# A minibinder on the strand edge and helices of an OsmC family peroxiredoxin

The binder covers a surface where an exposed β-strand edge runs beside helices on the target, an OsmC family peroxiredoxin from Acetobacteraceae. The strand offers backbone hydrogen bonds, and the helices present hydrophobic side chains bordered by polar ones. The binder, 92 residues long, meets this surface with two strands, the loop between them and its first helix.

Target sequence: MSALRTLRSRTVAGSRFRQFTHIRDLPVLIVDEPSGIADTEPAPEPLEVLLAALGSDLTIGIRAGALARGIALSGLTLDLEADIAAAPMDMAQPAPIGFTAVRVAVHIEADVPWEALATLVARATLRSPVANTLHDGTELNVALADAQGR

Starting binder sequence: GSKKKKVFPLEGFVRRGKGSKPIKIAIVMVGDPSEEEKVRAQLAVLKVFLEHAKEMKPKDEEDEEIKKEDIEFLKKKIEEYTKKLEEILKNK

A model of the two together, with the target as the first chain:
Amino acid sequence: MSALRTLRSRTVAGSRFRQFTHIRDLPVLIVDEPSGIADTEPAPEPLEVLLAALGSDLTIGIRAGALARGIALSGLTLDLEADIAAAPMDMAQPAPIGFTAVRVAVHIEADVPWEALATLVARATLRSPVANTLHDGTELNVALADAQGR
Amino acid sequence: GSKKKKVFPLEGFVRRGKGSKPIKIAIVMVGDPSEEEKVRAQLAVLKVFLEHAKEMKPKDEEDEEIKKEDIEFLKKKIEEYTKKLEEILKNK
């Protein structure tokens, strides 16, 4: 019988659009708006962090799968791209919000047949919680907490 | 890199539910695989995806429809690539 595991983060607004996200006792994650403000240290934007989460999860899955199968990887790099609408293309048909496509290029170096590498990546993709969350969606509830924090 | 790289999409990572966003996974490898090697790899991937789709436990009627559509799509793709492989082997 599987147990439910809850992951938590707390995001605190900083100056202008900068935010500080706290996860356990780890160093703070700093994120900012995409436009960038002069005189501030650069930070990734929220959608770039989402891409990074996907790349990380797929990398972990590929390495775990390779280890389980005795495949020695001499190189593993993932390049990720995603498309978003830059501006409305047609006022009668507003631009979609969020990623319209995500592409992952997996660069693998290993002394095994192409067939084995392809199935390794396929299994990692099927087992990736991040990939499944993006692909399938999930229930999302956003609520305003009252003055007593409920 | 120092060599020409080819991008081979992992066809068959099916869309789940209406409104799913496509995620296209491609393998970029060092080397120059033959057409046979590319088709065999694609078939192997499609079979992995098909077995996964068959094992999915739907939670409701919508999931049951998605599972059925995914299985049908994957079987069609496997048939398509099987025919490609047969053509390649016939011409050797």

All structures and binding effects described here are inferred by computation, not observed in experiments. Each trial is made on and compared with the template, the best design so far.

## The strand edge and the W114 patch

Trial 1 makes the changes V28T and R40L, and binding is predicted to stay about the same. On the binder's second strand, V28 lies against the target's A105 and H107 and pairs its backbone with V106. T28 gives up that packing but hydrogen-bonds to the backbone of V104 and V106, while binder V30 takes up contact with A105. Helix position 40 only grazes the target's E115 as either residue. The starting design remains the template.

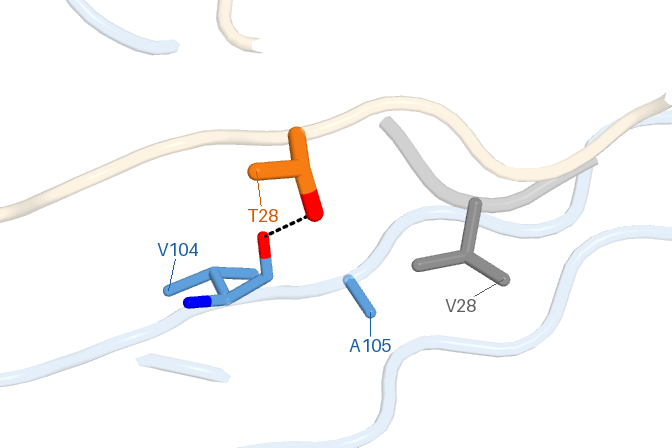
V28T beside target V104 and A105, with the old binder overlaid on the new pose, the old side chain gray, the new one orange and target residues blue. The close-ups each come from a single predicted structure, whose polar contacts are dashed; the discussion ignores those that don't recur across predictions.

Trial 2 combines F8Y, K21A and M29L, with no appreciable change in predicted binding. F8, on the first strand, rests against the target's W114, whereas Y8 finds no lasting partner. Loop residue 21 has little contact to lose. On the second strand, leucine preserves the hydrophobic contacts of M29 with target W114 and L117 and adds I108. The changes are not kept.

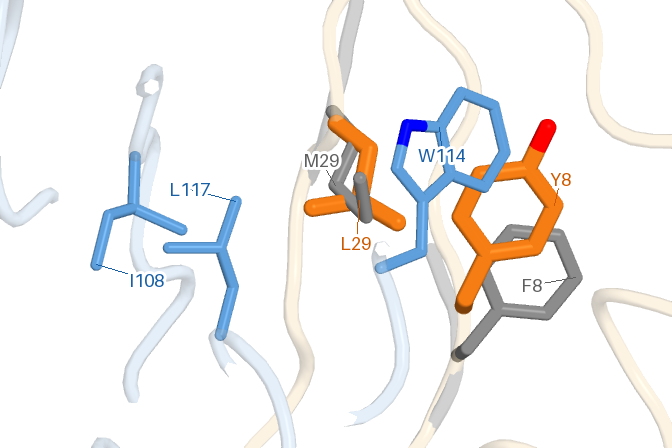
M29L and F8Y with target I108, W114 and L117.

## The loop and its flanking contacts

Trial 3, R16N with S20N, is expected to bind much as the template does. In the binder's loop, R16 forms a salt bridge with the target's D136 and a hydrogen bond with N132. Neutral N16 still hydrogen-bonds to D136, while N20 loses the serine's bond to the backbone of H135. These polar links seem dispensable here, perhaps because water competes for them. Neither change is retained.

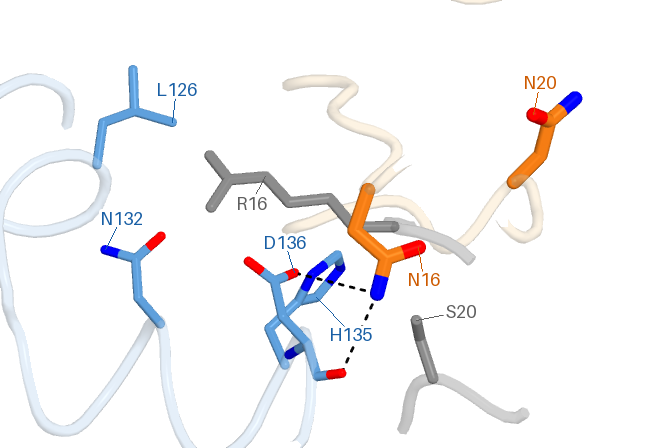
R16N and S20N near target L126, N132, H135 and D136.

In trial 4, F8Y, L10R and V48T together leave predicted binding essentially level. Y8 this time keeps contact with the target's W114. R10, on the first strand, loses the leucine's hydrophobic contact with V121. In the binder's helix, threonine is close to valine in size and shape, and it stays against target R123 while exchanging T119 for A122. The template stands.

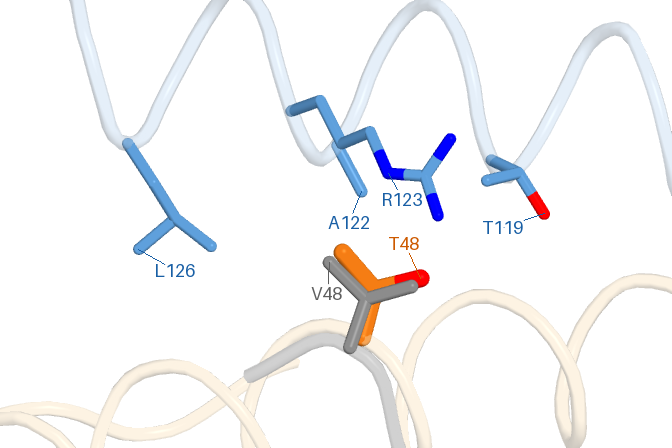
V48T among target T119, A122, R123 and L126.

Trial 5 introduces S2K and V14Q, and the result is expected to be a stronger binder. Position 2, near the binder's N-terminus, has no stable contact before or after, and first-strand position 14 merely brushes the target's H135 in both forms. The differences lie elsewhere: binder I23 moves from H135 to F99, A26 adds a backbone bond to V102, I27 trades V121 for V104, and F8 leaves W114. The changed residues' own contacts do not explain the gain. Both changes enter the template.

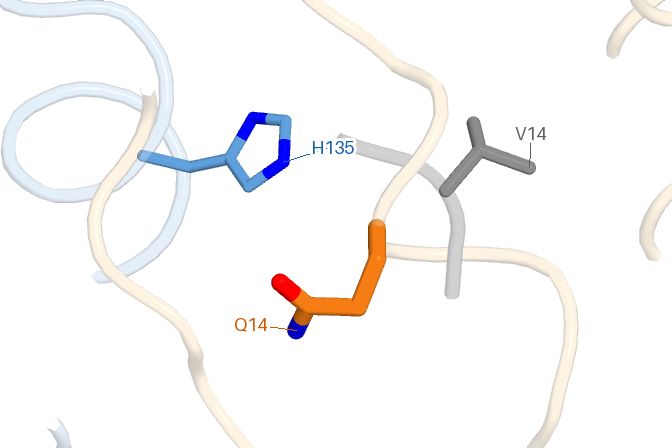
V14Q next to target H135.

Trial 6 tests R16T, A41M and K92Q, which are predicted neither to improve nor to impair binding. T16 loses the arginine's contact with the target's H135, but binder R15 takes it over. In the helix, the flexible M41 stays against target W114 and reaches A118 in place of E115. The terminal residue 92 remains out of contact. All three are set aside.

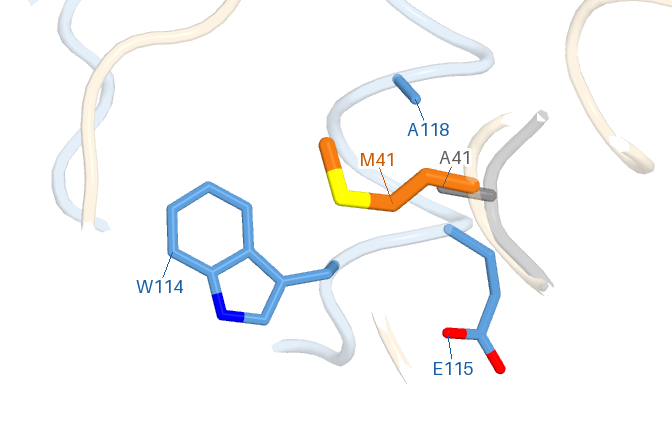
A41M with target W114, E115 and A118.

## The second strand and the helix beside it

Trial 7 brings K24F, I27Q and G31Y, and is expected to be a much weaker binder. On the second strand, F24 loses the backbone bond that K24 makes to the target's V102. Q27 pairs its backbone with V106 but gives up the isoleucine's packing against V104 and T125. In the following loop, G31 skims W114 and Y31 has no lasting contact. The binder shifts on the target. A polar amide may suit hydrophobic site 27 poorly, although either new aromatic ring could contribute. The template is unchanged.

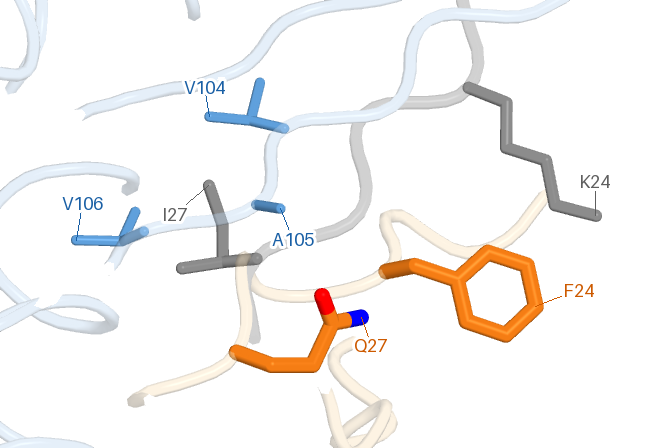
I27Q and K24F by target V104, A105 and V106, with the old binder overlaid on the new pose.

With G17R and M29L, trial 8 is predicted to bind about as well as the template. Loop position 17 makes no sustained contact as glycine or arginine. L29 keeps the target's W114, L117 and A118 and exchanges V121 for V106 and I108, apparently an even trade within a hydrophobic patch. The pair is not carried forward.

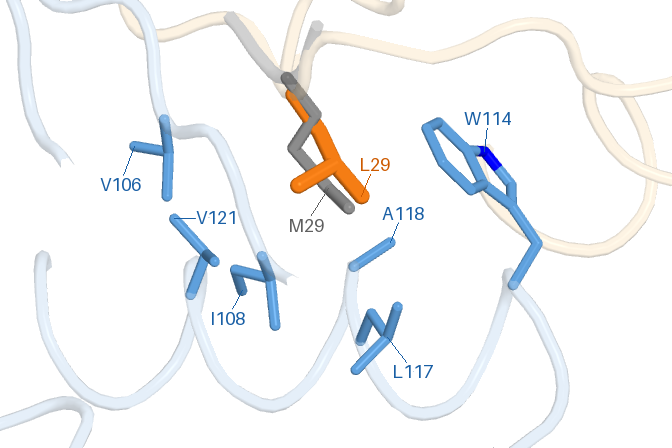
M29L among target V106, I108, W114, L117, A118 and V121.

The changes of trial 9, G1D, A41K and V48L, are predicted to impair binding severely. Terminal position 1 stays clear of the target. In the helix, K41 retains the target's W114 but loses E115, despite their opposite charges, and L48 touches A118 instead of T119 and R123. The binder adopts a different pose. Since methionine at 41 and threonine at 48 are tolerated, the charge at 41 or the added bulk at 48 may be responsible. The changes are discarded.

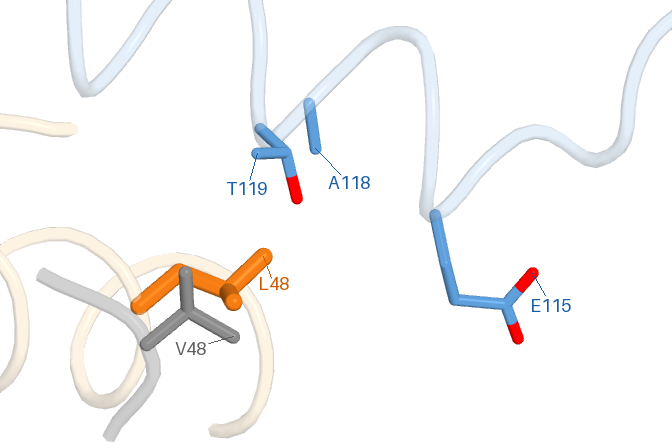
V48L near target E115, A118 and T119, with the old binder overlaid on the new pose.

Trial 10 joins K24Y, A26L and M29L, and predicted binding hardly moves. Y24 keeps the backbone bond to the target's V102, and L26 keeps those to V102 and V104 while adding side-chain contact with R103. L29 repeats its contacts from trial 8. Strand pairing uses main-chain atoms, which probably explains why it can survive larger side chains. The template stays as it is.

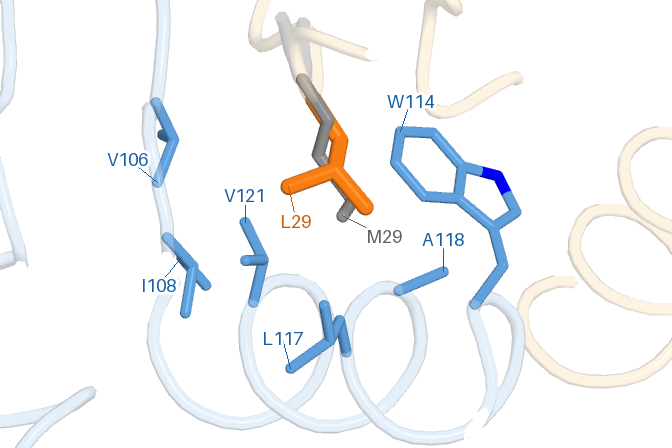
M29L with target V106, I108, W114, L117, A118 and V121.

## The region around H135 and D136

Trial 11 applies R16T, I25Y and I27F, giving what is expected to be a weaker binder. T16 has only a slight hold on the target's H135, while Y25, on the second strand, adds a hydrogen bond to the isoleucine's contact with that histidine. F27 moves from V104 and T125 to V121 and A122. Binder L10, F13 and I23 lose contacts with V121, T125 and F99, respectively. R16T is tolerated in trial 6, so the bulky rings are the likelier cause. None is kept.

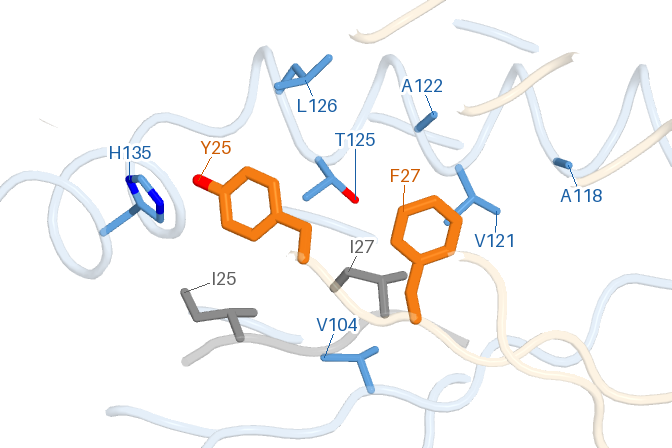
I27F and I25Y among target V104, V121, A122, T125 and H135.

Trial 12 combines R16T, G17R and P22L, and is predicted to improve binding. T16 and L22, the latter on the second strand, largely or wholly release the target's H135. R17, unlike the glycine, engages the acidic D136 through a salt bridge and a backbone hydrogen bond. The binder settles into a shifted position, where Q14 reaches target L126 and N132 and F8 regains W114, while L10, F13 and I23 lose the same contacts as in trial 11. Neither R16T nor G17R brings a gain in earlier combinations, so the benefit may depend on their pairing or on P22L. All three join the template.

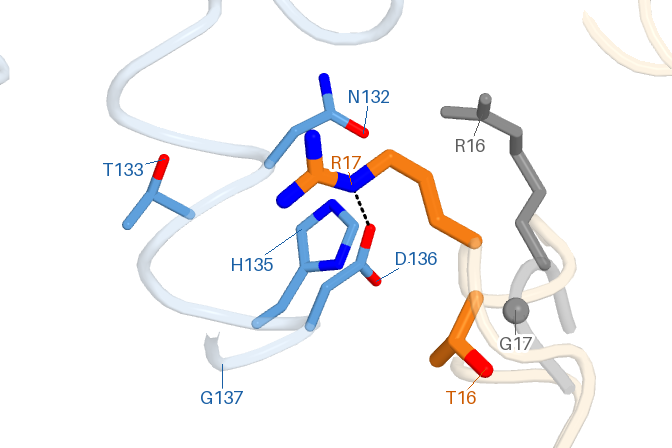
G17R and R16T near target N132, H135 and D136, with the old binder overlaid on the new pose.

## The hydrophobic face from W114 to L126

In trial 13, L10F and I27T are predicted to impair binding. F10 loses the leucine's faint contact with the target's A118. I27, which in this template lies against V121 and A122, gives way to a smaller, more polar threonine that touches V104 instead. Binder K24 and A26 gain backbone bonds to V102, but R17 loses its backbone bond to D136 and F8 leaves W114. Poorer hydrophobic filling at 27 is a plausible cause. The template is retained.

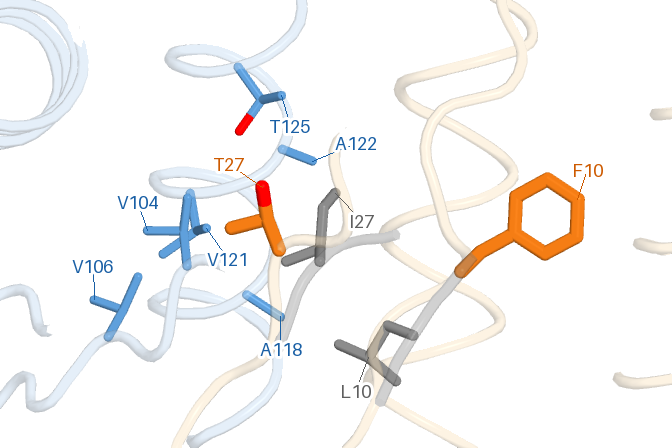
I27T and L10F with target V104, A118, V121 and A122.

A weaker binder is expected from trial 14, which makes A26E, M29L and A41M. E26 gains a backbone bond to the target's V106, and M41 adds A118 to its contact with W114. L29, however, holds only W114, losing L117, A118 and V121, and binder Q14 leaves L126 and N132. M29L and A41M are each tolerated on earlier templates, so the glutamate, the combination or the template's shifted position may be at fault. The changes are dropped.

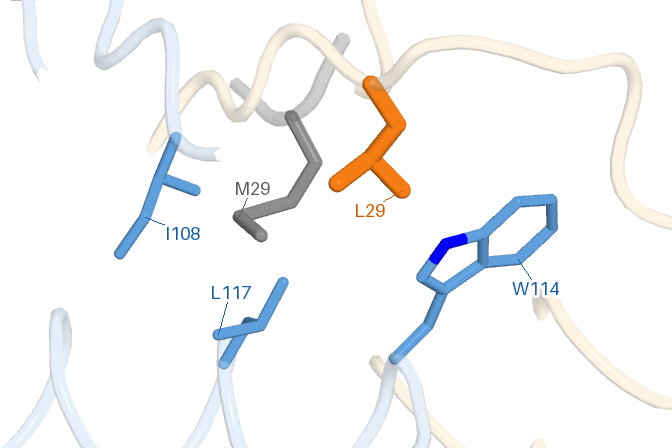
M29L beside target I108, W114 and L117, with the old binder overlaid on the new pose.

Trial 15 makes V7I, F8L and I23F, and the design is expected to be a weaker binder. On the first strand, position 7 remains out of contact and L8 still meets the target's W114. On the second, the larger F23 keeps H135 and adds T125. The binder is displaced, however, and loses the links from Q14 to L126 and N132 and the backbone bond from R17 to D136. These losses may outweigh the new packing. The template does not change.

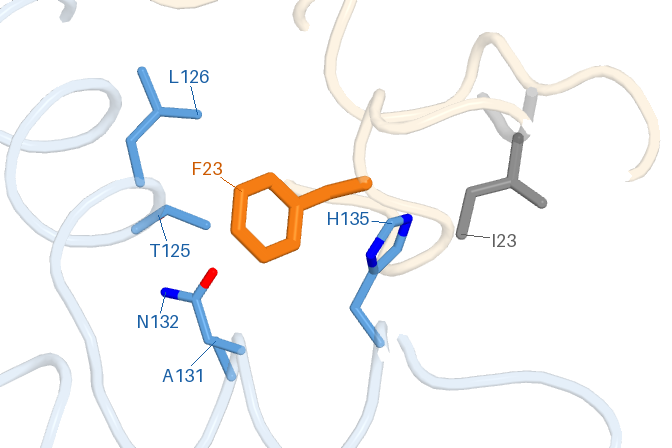
I23F near target T125, L126, N132 and H135, with the old binder overlaid on the new pose.

Trial 16, with F8M, A44I and E55R, is predicted to impair binding greatly. M8 maintains contact with the target's W114. In the helix, I44 adds T119 to the alanine's contact with E115, and position 55 reverses its charge without engaging the target. Binder M29 loses V121, and V30 loses its packing against A105 and V106. A branched side chain at 44 may wedge the surfaces apart, though the trial does not isolate it. The changes are not adopted.

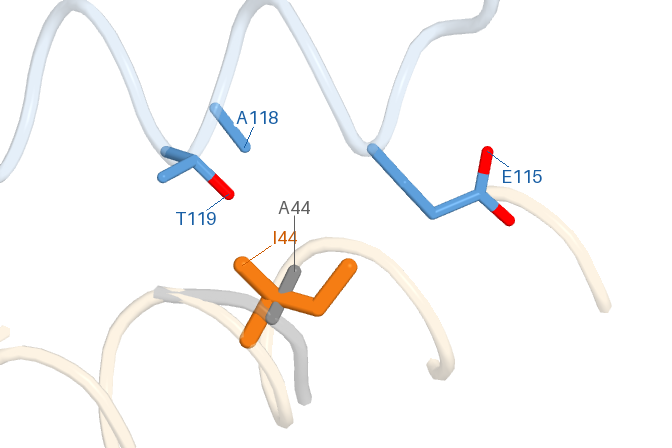
A44I against target E115, A118 and T119.

## What this surface asks of a binder

The best design comes from trial 12 and carries S2K, V14Q, R16T, G17R and P22L. It is expected to be a much stronger binder than the starting design, and its interface is predicted with confidence.

Final binder sequence: GKKKKKVFPLEGFQRTRKGSKLIKIAIVMVGDPSEEEKVRAQLAVLKVFLEHAKEMKPKDEEDEEIKKEDIEFLKKKIEEYTKKLEEILKNK

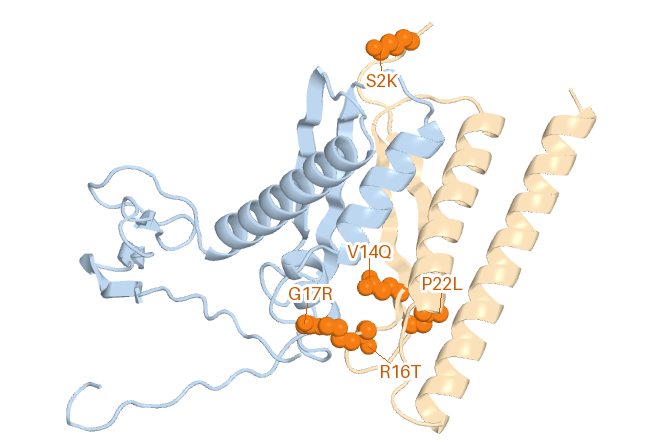
The whole final complex, with the target pale blue, the binder pale orange and side chains that differ from the start as orange spheres.

The predictions favor a binder that pairs with the target's strand, here through the backbones of V28 and V30 at target V106, and covers the adjacent helix with hydrophobic side chains. Binder F8, M29, P33 and A41 surround target W114, and I27 meets V121 and A122. On the binder's helix, compact A44, V45 and V48 fit along target E115 to R123, while F49 and H52 cover L126. At the polar end, the favored arrangement has binder Q14 hydrogen-bonding to target N132 and H135, I23 against H135, and R17 supplying a positive charge for D136.

Because the changes come in groups, the cautions are inferences. The predictions favor keeping isoleucine at binder position 27 and an aromatic residue at 8, and avoiding lysine at 41, glutamate at 26, added bulk at 44 and 48, and large rings at 23 and 25. A new contact appears to be worth little if the strand packing or the polar links loosen to make room for it.